User: The target is the Asp23/Gls24 family envelope stress response protein from Nocardia.

Target sequence: MTSTVTDIASATAESAFEPPRLRTVDDVTVAALAVAAAREITGVMADAMAFARIRGNSVDLTVQLPIRYPMPVWQVAAVCRRHITERVRQRAGLAVRKMDIEVTALTVTPAARGRR

Starting nanobody, numbered sequentially along the chain: QVQLVESGGGSVQAGGSLRLSCAASGNFRLLDNLGWFRQAPGKEREGVAALRRSRGKTYYADSVKGRFTVSLDNAKNTVYLQMNSLKPEDTALYYCAASSSFTFSPDIDEDDFYYWGQGTQVTVSA

Predicted structure:
Amino acid sequence: MTSTVTDIASATAESAFEPPRLRTVDDVTVAALAVAAAREITGVMADAMAFARIRGNSVDLTVQLPIRYPMPVWQVAAVCRRHITERVRQRAGLAVRKMDIEVTALTVTPAARGRR
Amino acid sequence: QVQLVESGGGSVQAGGSLRLSCAASGNFRLLDNLGWFRQAPGKEREGVAALRRSRGKTYYADSVKGRFTVSLDNAKNTVYLQMNSLKPEDTALYYCAASSSFTFSPDIDEDDFYYWGQGTQVTVSA
């Protein structure tokens, strides 16, 4: 004898039976959140990039962070790490397990160091 | 959302060449892992070629090394697979695949790809 599970999975009400769970977030959406968050930080240039690898309820991030010289690179990167982590948690519901930040500082050709 | 659309499939005699194209819509710049898979009738889908954009590396299945080349045109948001010296055993449905999910592994693993095209048929006659 095979027991049949009675299910009510079909959406039969005028309102949808959507579970209260978070929607599925894809890796490009998380990467886009990270880029947007990075670009909110003073000193981060427009060509910032990020990549995301989602693992269950967590995500690994790689962030390419072009920082305007001579901004304090270390401080800018640290602020970016905290800001991106919070934004991804708030908007995607994912914990950032690992974030590798690659600083790609562009040296705007400084004026020659003249001494007068 | 990213959508992938393959083109360039068709029939060719053994020894011939084809170039597959995969046009991506949406956030192409955020895709790091870009690749091609194939599935012959009655076989499991296998990785053929992959390009890891952030590291500038390409990887190939042993069966296609030296014959196939994966490449990228960032201006056209397009990934290519140039297939030369085609053999009957290259006959398969070819899929473009992509993800932001980065990896340092040389393996071309289906689990590392989030977006998939619907496939384009390649048929190589003896």

Reply: All structures and binding effects discussed here are computed predictions, not experimental findings.

User: The first round is L31F in the binder's CDR1, where the leucine only grazes target V28 and F51. In your opinion, does it push affinity up or down?

Reply: Down, and steeply, according to the prediction. No reliable bound arrangement emerges, so there are no new contacts to read. The leucine may help shape its loop in a space too tight for a ring.

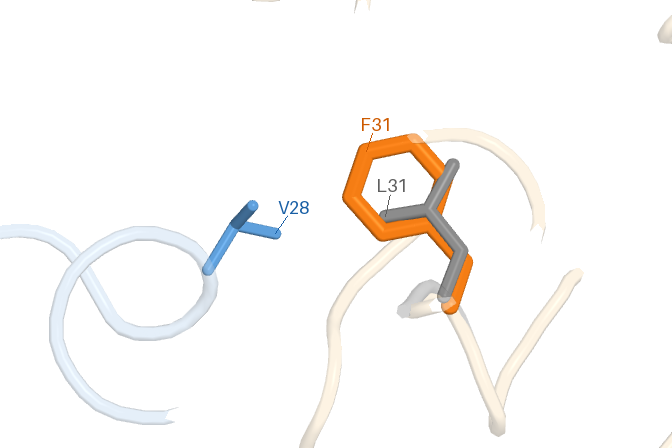
L31F overlaid on the parent pose near target V28, with the old side chain gray, the new one orange and target residues blue. The close-ups each come from a single predicted structure, whose polar contacts are dashed; the description keeps to bonds found in a majority of the models.

User: Binder R29 in CDR1 rests against target M49, while Y115 in CDR3 hydrogen-bonds to target D26 and lies against D26 and V28. Is complex formation favoured or disfavoured by R29K/Y115E?

Reply: Strongly disfavoured in the model, which cannot place the variant with confidence. Glutamate removes the ring and would bring a negative charge near target D26, a plausible cause, though the two mutations cannot be judged separately.

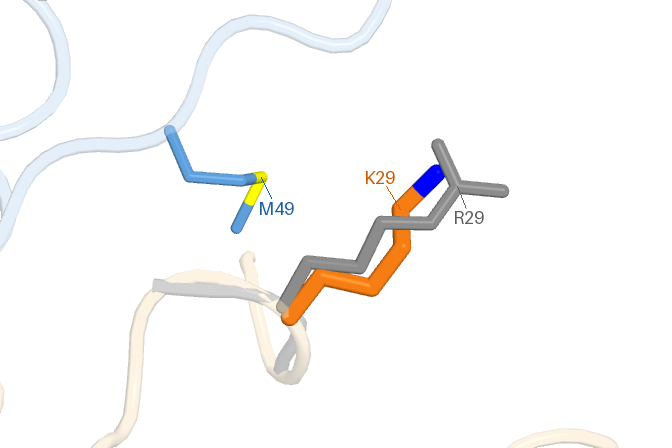
R29K overlaid on the parent pose beside target M49.

User: Binder D32 in CDR1 sits against target F51. Does D32V hurt binding?

Reply: Yes, predicted binding suffers badly, and no dependable complex is found. Valine might seem a natural partner for an aromatic ring, but the loop may need aspartate's polarity or shape.

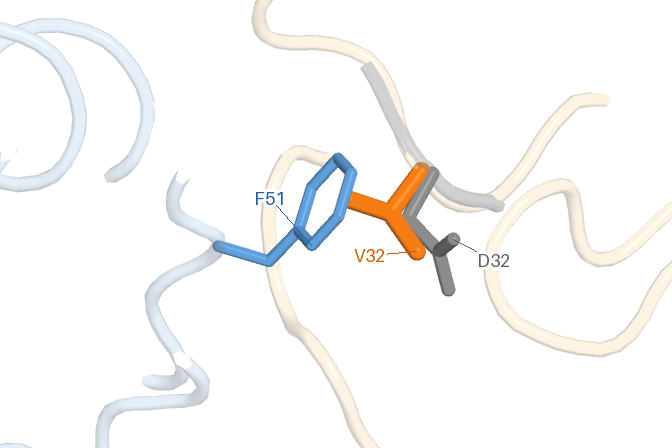
D32V overlaid on the parent pose beside target F51.

User: Binder T103 in CDR3 just brushes target R53. Does T103I confer improved recognition of the target?

Reply: Yes, predicted recognition improves, and this variant becomes the parent sequence. I103 settles against target R53, probably using the hydrocarbon stretch of the arginine as a nonpolar surface.

Elsewhere, binder Q1 gains a backbone hydrogen bond to target D26, and binder L30 and L31 pick up target M49 and V28, respectively. Binder S54 leaves target F51, and binder S101 loses hydrogen bonds to target D27 and R53.

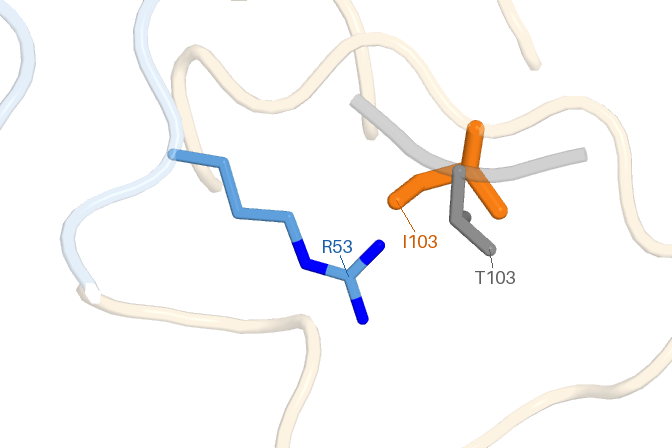
T103I beside target R53.

User: Binder R29 now only skims target M49 and F51, while D112 in CDR3 forms salt bridges with target R53 and R55. Does the R29W/D112Y variant still hold onto the target as well as before?

Reply: No, it is predicted to hold on far less well, with no trustworthy docking. Losing the salt bridges is a likely cause, although the bulky tryptophan could also contribute.

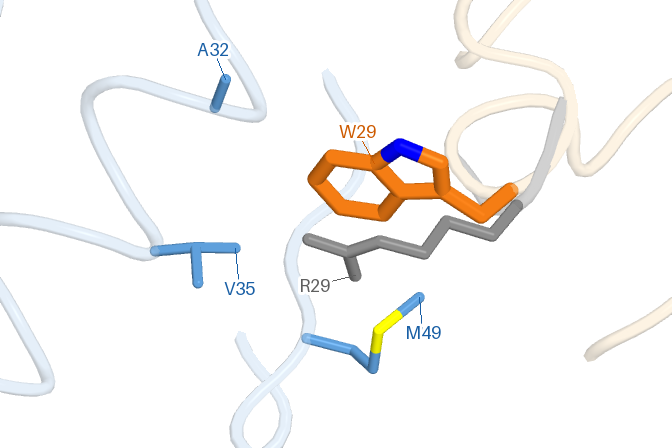
R29W overlaid on the parent pose near target A32, V35 and M49.

User: Back at binder D32, which still touches target F51, would you say D32L pushes affinity up or down?

Reply: Down by a wide margin in the prediction, leaving the binding mode unresolved. Leucine branches farther from the backbone than valine yet also fails, which suggests that lost polarity matters more than branching.

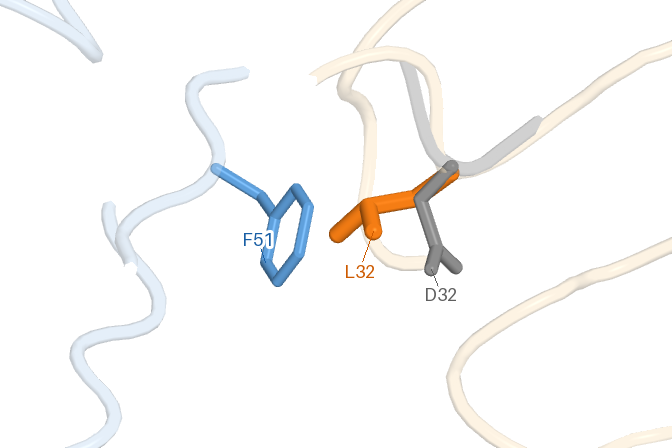
D32L overlaid on the parent pose beside target F51.

User: D112N alters only the binder aspartate that pairs with target R53 and R55. Is complex formation favoured or disfavoured?

Reply: Heavily disfavoured, the model indicates, and no credible complex appears. Asparagine keeps roughly the same size but drops the charge, so attraction to the arginines is probably what counts.

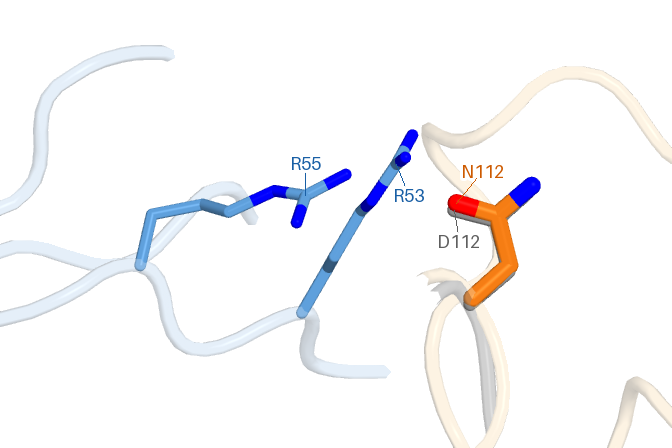
D112N overlaid on the parent pose near target R53 and R55.

User: D32Y puts a ring where the binder's aspartate meets target F51. Does it hurt binding?

Reply: Yes, computed binding falls sharply. The variant has no reliable placement, so nothing supports ring stacking with target F51. Together with valine and leucine, this points to a site suited to a small polar side chain.

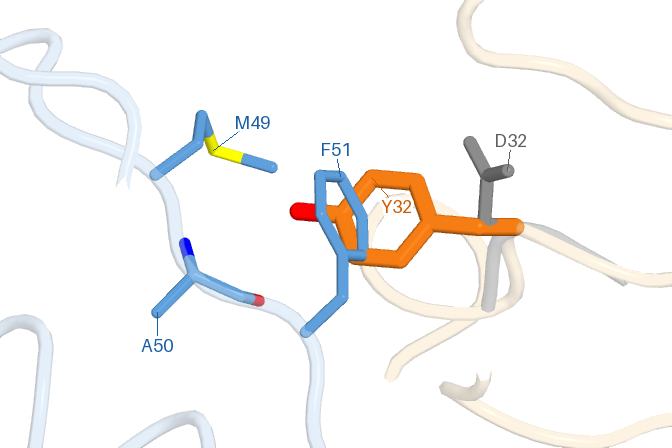
D32Y overlaid on the parent pose near target M49, A50 and F51.

User: Binder S101 in CDR3 shares a backbone-to-backbone hydrogen bond with target A52 and leans on target R53. Does S101N improve recognition?

Reply: No, predicted recognition worsens greatly. N101 keeps both interactions, but binder D112 loses its salt bridge to target R53, and binder Y115 loses contact with target D27. The larger side chain may disturb the rest of CDR3.

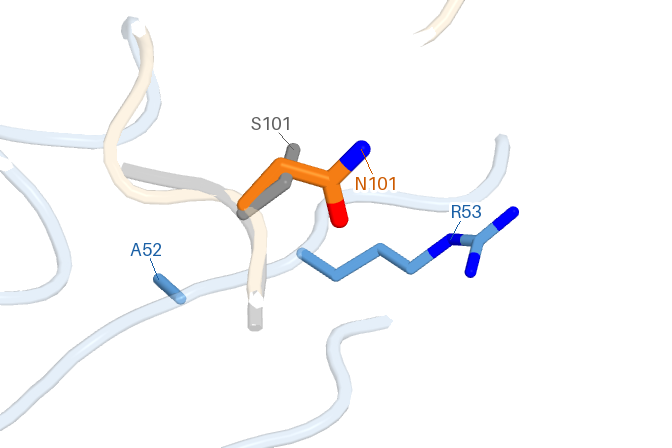
S101N near target A52 and R53, with the parent overlaid on the variant's pose.

User: S101D replaces that same serine beside target A52 and R53. Does this variant hold on as well as the parent sequence?

Reply: No, its modelled hold is much weaker, and its position is uncertain. A nearby arginine does not guarantee a useful salt bridge. Both replacements are larger than serine, so space may be the constraint.

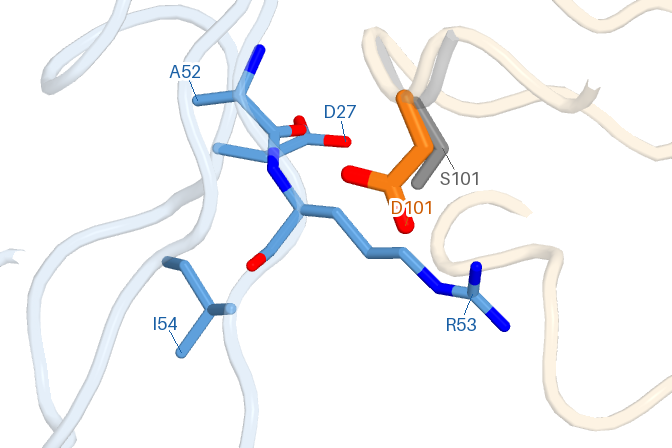
S101D overlaid on the parent pose near target D27, A52, R53 and I54.

User: Binder L30 in CDR1 nestles among V28, A31 and A32 on the target's helix and M49 on its strand. Do you expect L30I to move affinity up or down?

Reply: Far down, by the prediction, with no convincing bound structure. Isoleucine is similarly hydrophobic, so shape is the likely problem: branching next to the backbone may crowd the loop or fit this patch poorly.

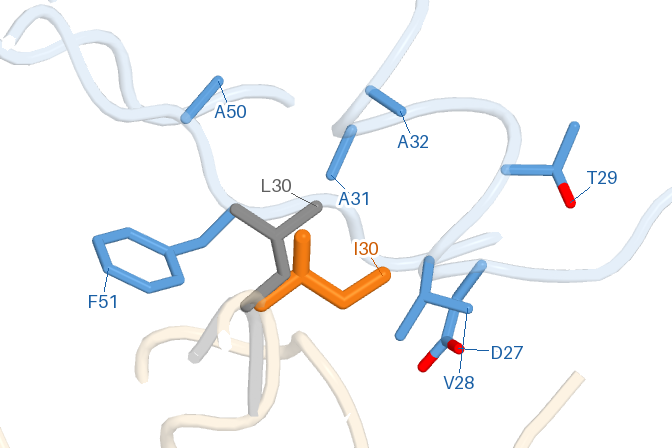
L30I overlaid on the parent pose near target residues including V28, A31, A32 and F51.

User: Binder I103 lies against target R53. Is complex formation favoured or disfavoured by I103E?

Reply: Strongly disfavoured in the calculation, so the parent sequence still carries only T103I. E103 makes a backbone hydrogen bond to target R53, but the packing disappears and no salt bridge replaces it. The new charge may cost hydration without gaining a partner.

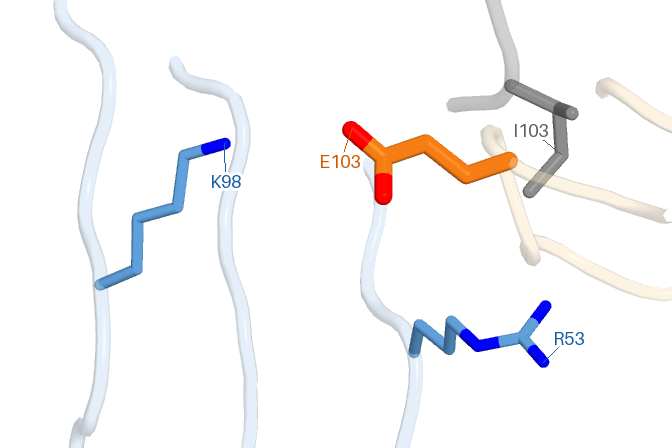
I103E near target R53 and K98.

User: L30F changes the binder leucine that contacts target V28, A31, A32 and M49. Does it hurt binding?

Reply: No, it helps predicted binding and joins the parent sequence. F30 retains those partners and also reaches target V35. The longer, flat side chain seems to cover more of the hydrophobic patch while avoiding isoleucine's early branch.

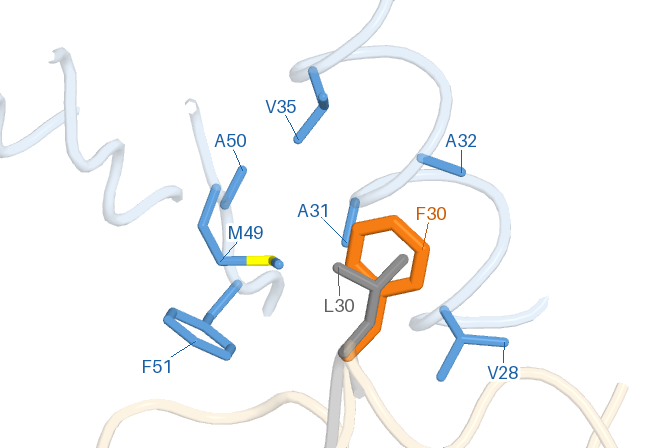
L30F among target V28, A31, A32, V35, M49, A50 and F51.

User: Binder D32 touches target F51, while Y114 in CDR3 hydrogen-bonds to the backbone of target V25 and rests on target D26 and D27. Does D32N/Y114V confer improved recognition?

Reply: Yes, modelled recognition improves, and both mutations carry forward. N32 stays against target F51, whereas V114 makes only glancing contact with target D27. Binder S54 regains target F51, while binder F102 and I103 lose their packing with target F51 and R53, respectively.

These contacts do not readily explain the gain, and neither mutation can take sole credit. Asparagine does fit the apparent preference for a small polar residue at binder position 32.

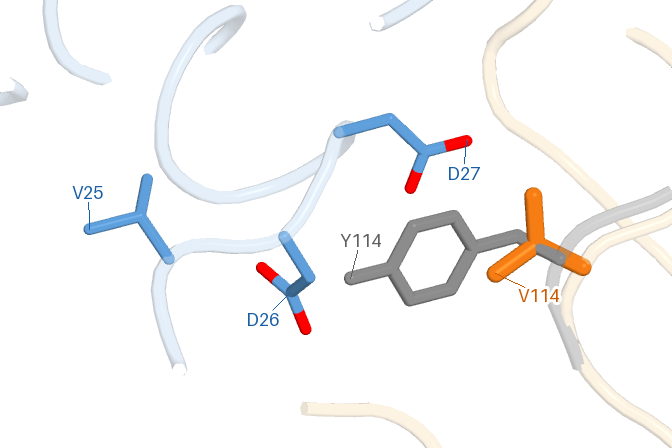
Y114V near target V25, D26 and D27.

User: Binder F102 in CDR3 now rests only on target T62. Does the F102P variant still hold onto the target as well as before?

Reply: Yes, and the prediction has it holding even better, so the mutation is kept. P102 touches target F51 and A52 as well as T62. Its compact ring may sit closer to the strands and steady the loop beside the backbone hydrogen bonds to target A52.

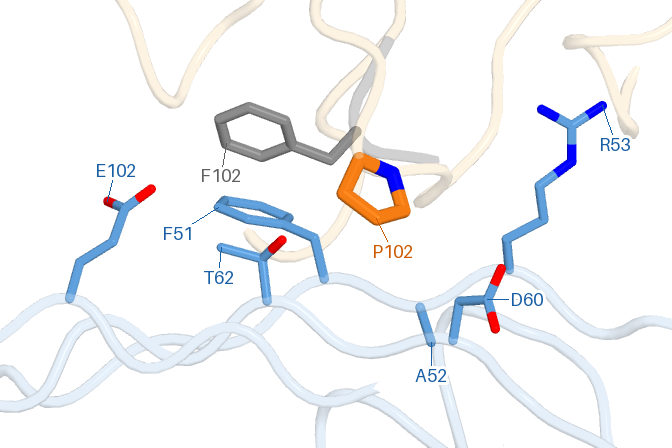
F102P near target F51, A52, R53, D60, T62 and E102.

User: Which design comes out best overall?

Reply: The one carrying L30F/D32N/F102P/T103I/Y114V. It is predicted to bind far better than the starting nanobody, with a confidently modelled interface.

Final sequence: QVQLVESGGGSVQAGGSLRLSCAASGNFRFLNNLGWFRQAPGKEREGVAALRRSRGKTYYADSVKGRFTVSLDNAKNTVYLQMNSLKPEDTALYYCAASSSPIFSPDIDEDDFVYWGQGTQVTVSA

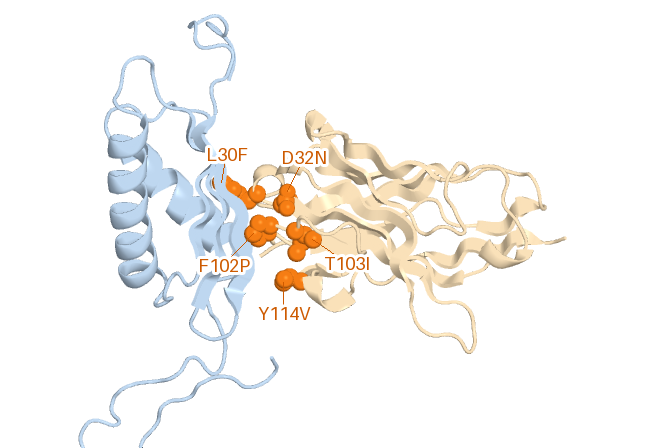
The whole final complex, with the target pale blue, the binder pale orange and side chains that differ from the start as orange spheres.

User: What does this target want from a binder?

Reply: The predictions favour hydrophobic cover over target V28, A31, A32, V35 and M49, best supplied here by phenylalanine at binder position 30, with L31 alongside. Binder position 32 appears to need a small polar residue, even though it faces target F51.

Along the target's strand, they favour binder S100 and S101 pairing with the backbone of target A52, followed by a compact proline at 102. Isoleucine is the best residue tried at 103, although its packing with target R53 does not persist in the final complex. The favoured polar anchors are binder D112, whose negative charge meets target R53, and binder Y115, which hydrogen-bonds to target D26 and D27 but is never mutated alone.

In the binder, the predictions argue against isoleucine's early branching at 30, phenylalanine at 31, hydrophobic or aromatic residues at 32, larger side chains at 101, glutamate at 103 and removing the charge at 112.